# Mutating a minibinder against an ArsR family transcriptional regulator

The target is a bacterial ArsR family transcriptional regulator.

Target sequence: MRDLVNVFKALADSMRLRILKMLEKKRMCVCELTAVLKIKQSSVSHHLKILKDAGLVNDVRDGLWIDYELAREKYNDYAPGLLKELNSWLKDDAKIVKDIKMAKKVDRKDICNS

Starting minibinder: MSKEEEWEQELIEEGAKIFAKKLIKKAMSNDDGSISEEELEEFLRAFRKEMAAKYKEKKKKES

The two are predicted to dock like this:
Amino acid sequence: MRDLVNVFKALADSMRLRILKMLEKKRMCVCELTAVLKIKQSSVSHHLKILKDAGLVNDVRDGLWIDYELAREKYNDYAPGLLKELNSWLKDDAKIVKDIKMAKKVDRKDICNS
Amino acid sequence: MSKEEEWEQELIEEGAKIFAKKLIKKAMSNDDGSISEEELEEFLRAFRKEMAAKYKEKKKKES
């Protein structure tokens, strides 16, 4: 039950939902997510911590980059099933559609000066 | 592992899907994009109440 409460808390924010829907399409780093969401990078990092603590995302090292992806491992009994359901939700939401379109266009080499 | 533990878990997972969808719709519709601490506690209370009712109902049906 506590694990499910943490998942509910993590899902109770539109920025975190937008992050999850973008990560359905590809791995993204904090800089790329920031470019799409257009909020402070520290706020994006905070959201990602909440999502990670709830078992919804994992961080993955890619050379000098820290990428994020939807969790594949079972850290709790609820996150995997809800992520599967989320895949079919919000598909027609105007903000989500725009986010996904923008996420496909961002290139870390161009915007995140590596 | 027990039958009771298995169907209790399934019940909670199904209820979680229903309630998560409601929560997500609310979060995306709110002006500031988030659900207040008070709204979230009310949501959680409703979820627990619904799960308790469905558990009792399913246990009665099995007997």

Every structure and binding outcome here is computed rather than measured.

## Q9Y, A20Y, M28D

The binder with Q9Y, A20Y and M28D should bind the target far less avidly than the incumbent, the starting design.

The variant cannot be placed reliably, so only the old contacts offer clues. Binder Gln9 hydrogen-bonds to target Tyr78, Ala20 sits against target Phe8, Leu82 and Trp89, and Met28 reaches target Ser14, Leu17, Leu90 and Ile96. Tyrosine may crowd position 20, and aspartate at 28 would put a charge among mostly greasy neighbours.

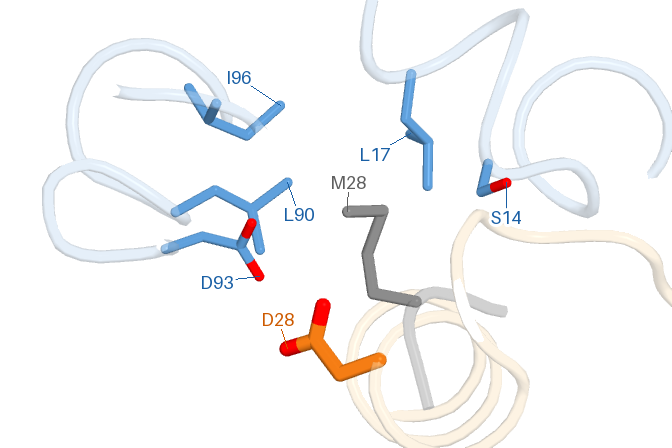
M28D laid onto the earlier design's pose near target Leu17, Leu90 and Ile96, with the old side chain gray, the new one orange and target residues blue. The close-ups each come from a single predicted structure, whose polar contacts are dashed; the text follows the consensus of the predictions, so the two can differ.

## I12F, M28F, L44D

Carrying I12F, M28F and L44D, the binder is probably much weaker than the incumbent.

Binder position 12 trades target Tyr78 for Leu4, while Phe28 keeps methionine's partners and adds target Asp93. Binder Leu44 rests on target Val5 and Phe8, whereas Asp44 only grazes Val5. Losing that hydrophobic cover is a plausible cost, though the mutations are not separated.

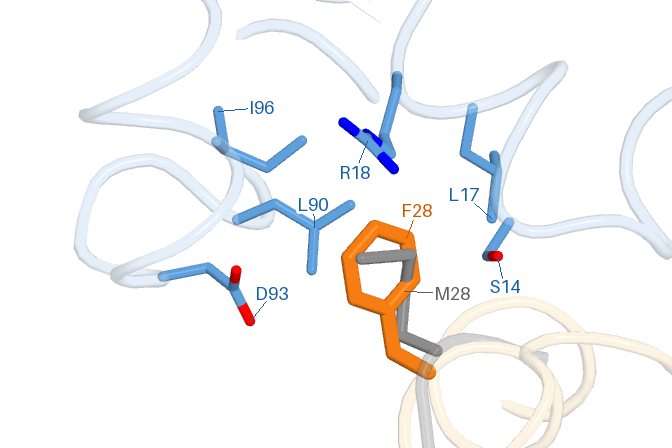
M28F beside target Ser14, Leu17, Leu90, Asp93 and Ile96.

## I12S, K21A, L23S

I12S, K21A and L23S on the target: probable severe impairment.

No trustworthy pose emerges. In the incumbent, binder Ile12 touches target Tyr78, Lys21 lies along target Trp89, and Leu23 covers target Phe8 and Ala12. Each mutation shortens a side chain facing an aromatic ring, which likely strips away useful nonpolar surface.

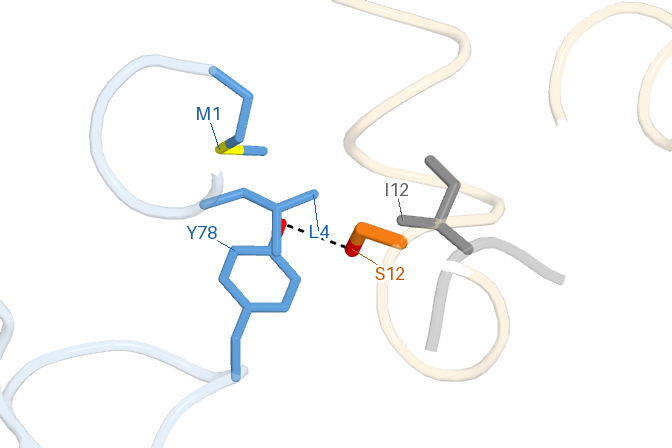
I12S with target Met1, Leu4 and Tyr78.

## I24V, I35L, E62L

Against the target, the I24V, I35L, E62L variant is predicted to perform better than the incumbent, and replaces it.

Binder Val24, on the first helix, keeps target Leu17, Trp89 and Leu90 but gives up Leu11, which binder Leu23 picks up. In the loop, Leu35 keeps the backbone hydrogen bond to target Ala12 but loses its packing there, and binder Ser34 now meets target Asp13. Position 62 has no lasting target contact either way. The binder may simply settle more comfortably, but no single mutation can take the credit.

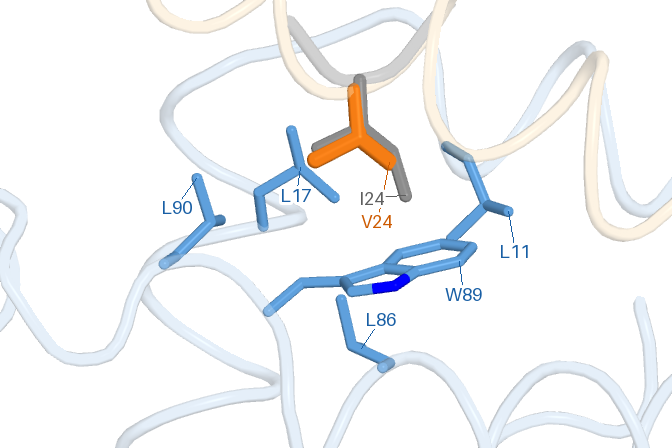
I24V among target Leu11, Leu17, Trp89 and Leu90.

## Q9L, E13Q, A20G

It seems that the Q9L, E13Q, A20G variant binds more strongly than the incumbent in the model, so it takes over.

Binder Leu9 gives up the hydrogen bond to target Tyr78 and leans on both Asp77 and Tyr78. Gln13 keeps its Tyr78 contact and donates a hydrogen bond to the Asp77 backbone. Removing a negative charge near that aspartate may also help. Binder Ala20 touches target Trp89, while Gly20 only brushes it and Phe8, perhaps letting the helix sit closer.

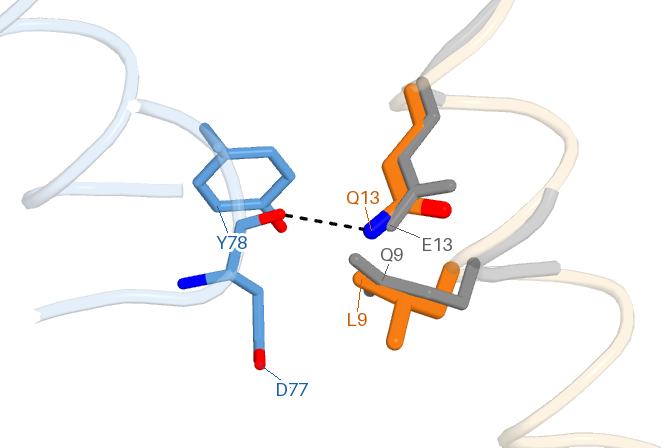
Q9L and E13Q next to target Asp77 and Tyr78.

## S34V, F43W

The binder with S34V and F43W should bind much less avidly than the incumbent.

Binder Val34 touches target Asp13, as serine does. On the second helix, however, Trp43 loses phenylalanine's contact with target Phe8, and binder Leu23 comes away from target Leu11 and Ala12. The larger ring may disturb the packing around Phe8.

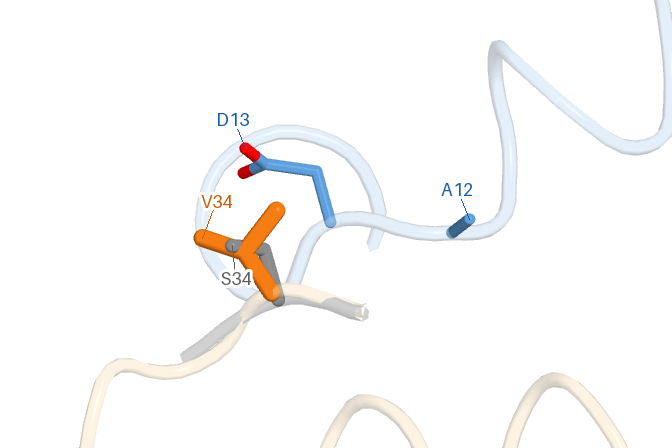
S34V near target Ala12 and Asp13.

## I12V, L35M, F43Y

Carrying I12V, L35M and F43Y, the binder is probably weaker than the incumbent.

Binder Val12 retains target Met1 and Tyr78, and Met35 adds packing to its backbone bond with target Ala12. Tyr43, like tryptophan, fails to hold target Phe8, and binder Leu23 again loses target Leu11. The repeat suggests that position 43 suits an unsubstituted phenyl ring.

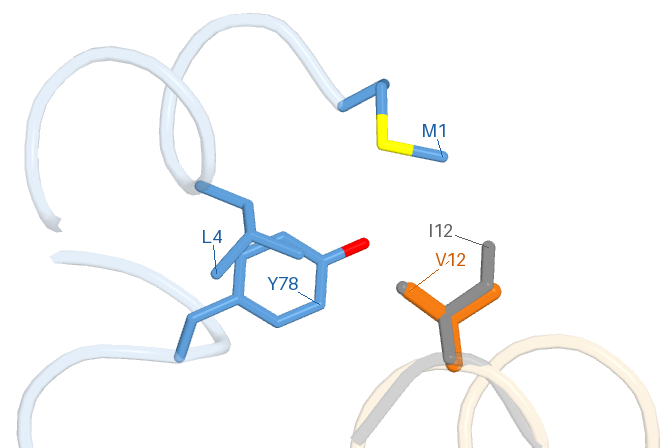
I12V with target Met1, Leu4 and Tyr78.

## K21M, L40Y

K21M and L40Y on the target: probable impairment relative to the incumbent.

Binder Met21 still meets target Trp89. Where Leu40 touches only target Lys9, Tyr40 also reaches Phe8 and Ala12 and hydrogen-bonds to the backbones of Val5 and Lys9. Meanwhile binder Leu44 loses target Phe8 and Leu23 loses target Leu11, so the new contacts may come at the expense of better ones.

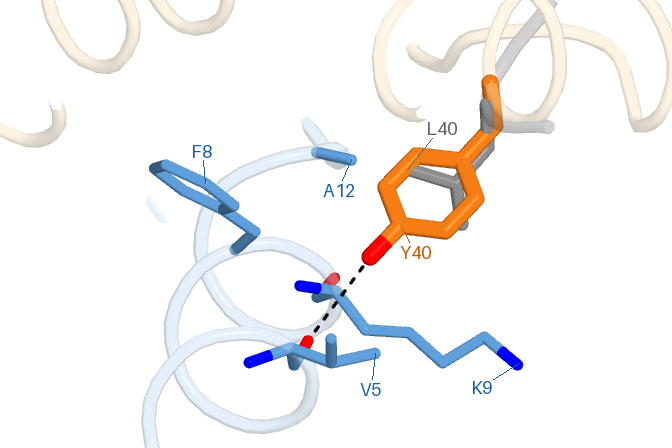
L40Y against target Val5, Phe8, Lys9 and Ala12.

## L9M, K17E, L23I

Against the target, the L9M, K17E, L23I variant is predicted to perform far worse than the incumbent.

K17E puts a negative charge beside target Glu85, where lysine is complementary, so repulsion is a likely contributor. Binder Met9 keeps target Asp77 but drops Tyr78, and Ile23 misses target Leu11. Binder Gln13 also loses its hold on target Asp77 and Tyr78.

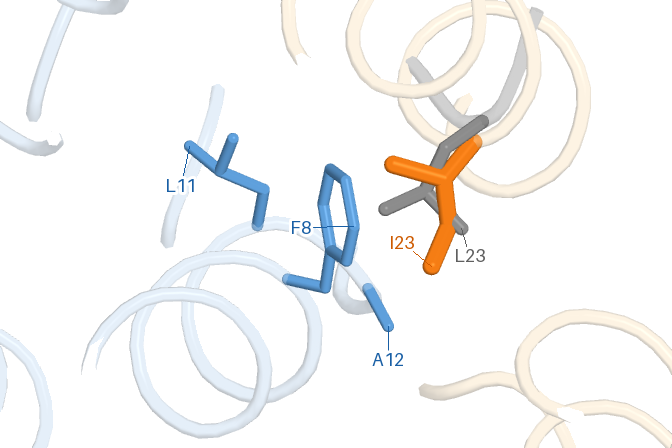
L23I facing target Phe8, Leu11 and Ala12.

## A16E, L23K, R48K

The model suggests that the A16E, L23K, R48K variant binds far less strongly than the incumbent.

Its pose is too uncertain to read. In the incumbent, binder Ala16 touches target Leu4, and Leu23 fits against target Phe8, Leu11 and Ala12. Burying charges at these sites would presumably be expensive. Binder Arg48 only skims target Val5, making its conservative swap a less likely cause.

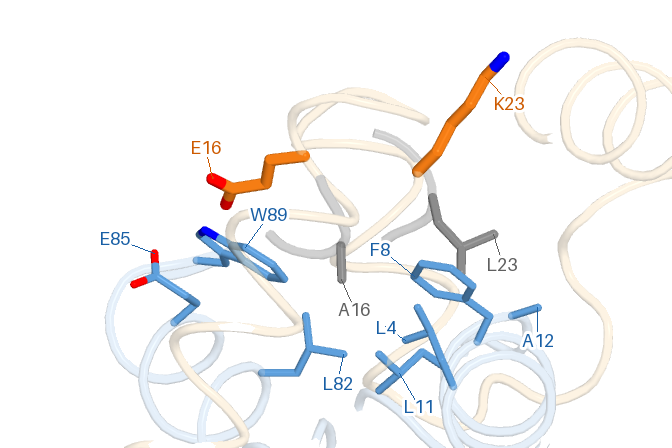
L23K and A16E laid onto the earlier design's pose near target Leu4, Phe8, Leu11 and Ala12.

## D32A, S34Y

The binder with D32A and S34Y should bind more avidly than the incumbent, and both mutations carry forward.

Both lie in the binder's loop. Position 32 makes no stable target contact before or after, and Tyr34 touches target Asp13 just as serine does, so the contacts do not explain the gain. A broader side chain against Asp13, or less negative charge nearby, might contribute.

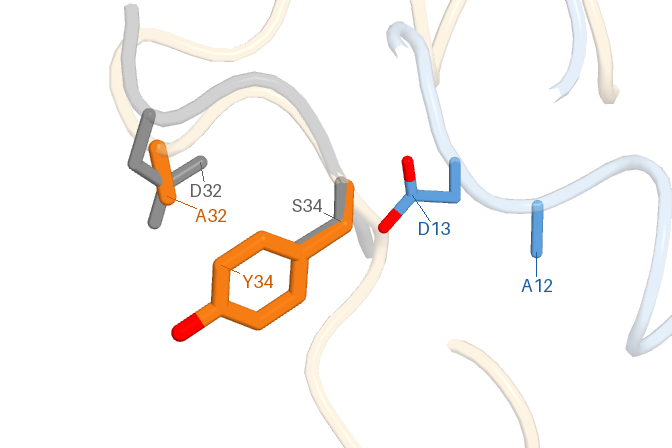
S34Y and D32A near target Ala12 and Asp13.

## S2T, K17I, L40M

Carrying S2T, K17I and L40M, the binder is probably no different from the incumbent, which stays.

Binder position 2 remains off the interface. Ile17 keeps lysine's contact with target Glu85 and adds Trp89, while Met40 preserves leucine's contact with target Lys9. A positive charge at 17 appears dispensable.

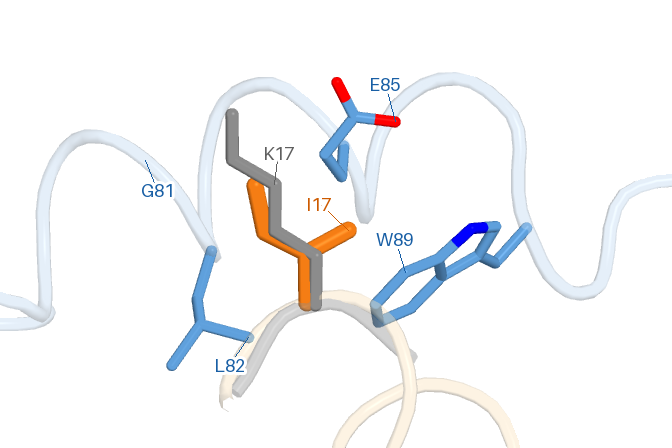
K17I beside target Glu85 and Trp89.

## L11I, S36T, E41D

L11I, S36T and E41D on the target: probable wash, so the incumbent stands.

None of these binder positions engages the target consistently, before or after. Conservative swaps at such sites would be expected to matter little.

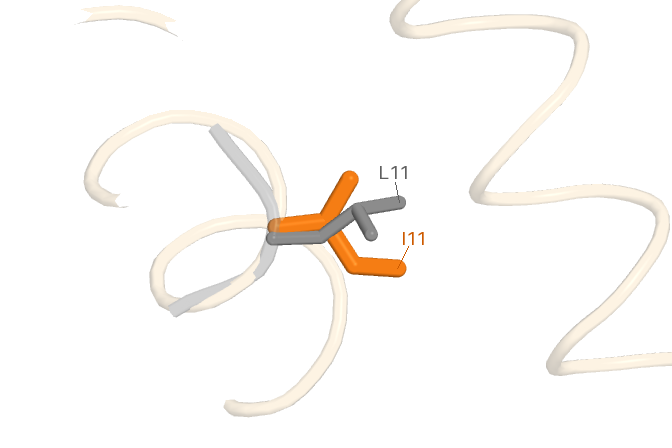
L11I, with no target residue close enough to draw.

## K21R, F47W

Against the target, the K21R, F47W variant is computed to perform far worse than the incumbent.

Binder Arg21 keeps lysine's contact with target Trp89. Trp47 retains target Leu4 and Phe8 but loses Met1. That change seems small for so large a drop. The indole may fit poorly, but arginine cannot be ruled out.

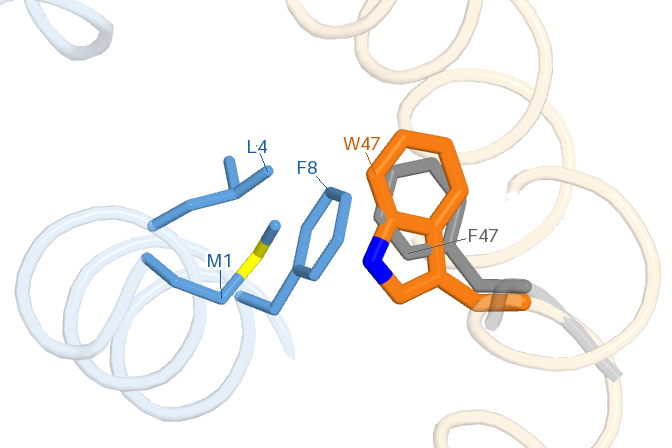
F47W with target Met1, Leu4 and Phe8.

## K17I, L40M

It seems from the prediction that the K17I, L40M variant binds about as strongly as the incumbent, and it is not kept.

Binder Ile17 and Met40 still touch target Glu85 and Lys9, respectively. Binder Leu35 gains packing with target Ala12 while Leu23 loses target Leu11, possibly an even trade. The outcome matches the version with S2T, so that mutation looks neutral.

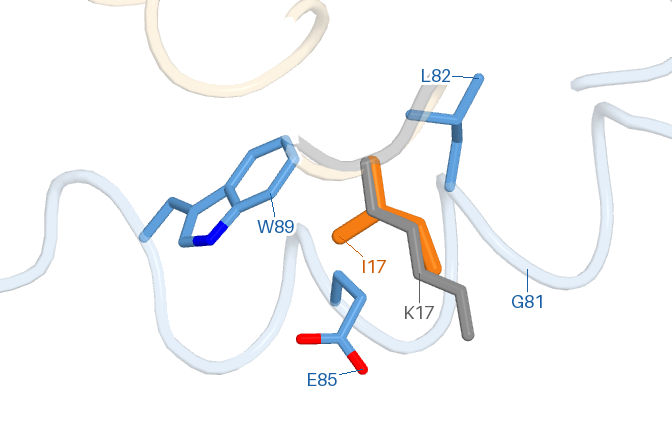
K17I near target Leu82, Glu85 and Trp89.

## K17I, F19A, L40M

The binder with K17I, F19A and L40M should bind about as avidly as the incumbent, which remains in place.

Binder Ile17 meets target Glu85 and Trp89, and Met40 meets target Phe8 and Lys9. Position 19 is only marginally in touch with target Phe8, as either phenylalanine or alanine. Adding F19A leaves the outcome unchanged, so that ring appears to contribute little.

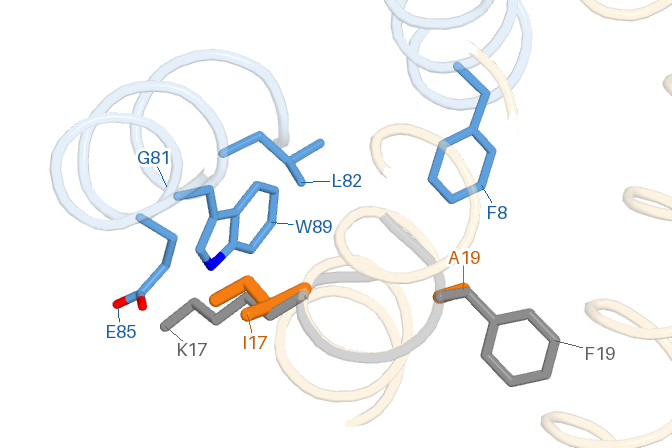
K17I and F19A with target Phe8, Glu85 and Trp89.

## G20I, L23I, L35A

Carrying G20I, L23I and L35A, the binder is probably far weaker than the incumbent.

Where glycine makes only glancing contact, binder Ile20 presses against target Val7, Phe8, Leu11, Leu82 and Trp89. Ile23 again misses target Leu11, and binder Phe43 loses target Phe8. Ala35 keeps the backbone bond to target Ala12, and binder Lys17 gains a salt bridge to target Glu85. As with tyrosine, bulk at 20 may wedge the interface apart, though neither substitution is tested alone.

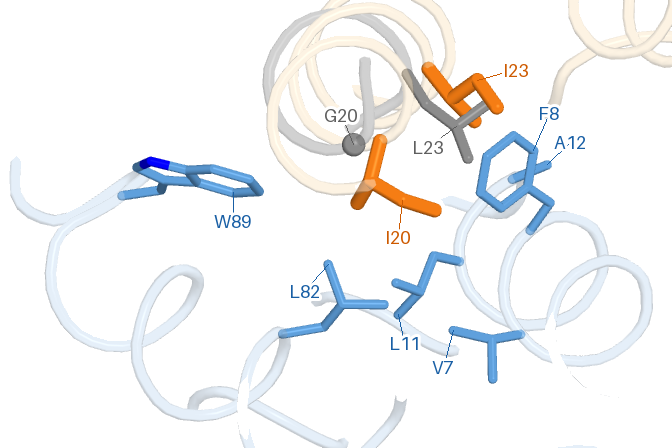
G20I and L23I among target Val7, Phe8, Leu11, Leu82 and Trp89.

## The resulting design

The best design carries Q9L, E13Q, A20G, I24V, D32A, S34Y, I35L and E62L. It is predicted to bind far better than the start, with a confidently modelled interface.

Final sequence: MSKEEEWELELIQEGAKIFGKKLVKKAMSNDAGYLSEEELEEFLRAFRKEMAAKYKEKKKKLS

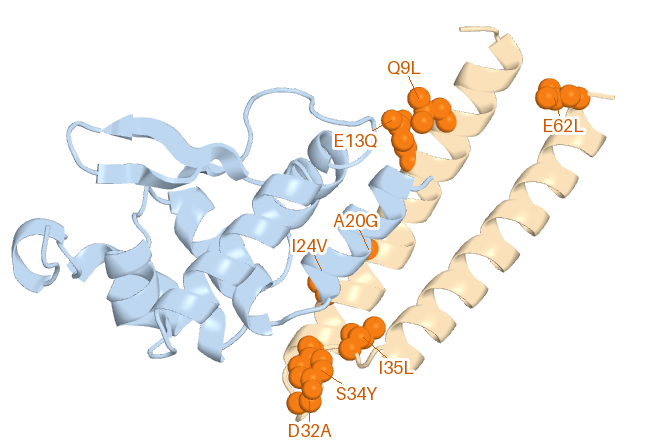
The final complex, with the target pale blue, the binder pale orange and side chains that differ from the start as orange spheres.

## What this target wants

The predictions favor a snug hydrophobic fit around target Phe8, supplied by binder Ala16, Leu23, Phe43, Leu44 and Phe47. They also favor a tiny residue at binder position 20, with Val24 and Met28 covering the patch around target Leu17 and Leu90, and Lys21 against target Trp89.

At the edges, they favor binder Leu9, Ile12 and Gln13 around target Asp77 and Tyr78. In the loop, binder Gly33 and Leu35 make backbone hydrogen bonds to target Ser14 and Ala12, with Tyr34 against target Asp13. Binder position 17 tolerates lysine or isoleucine, and 40 leucine or methionine.

Because mutations come in groups, the cautions are inferences. The predictions argue against charges at binder positions 16, 23, 28 and 44, an acid facing target Glu85, bulk at 20, larger rings at 43 or 47, and replacing Leu23. Extra contacts are no guarantee of a better predicted binder when they displace existing packing.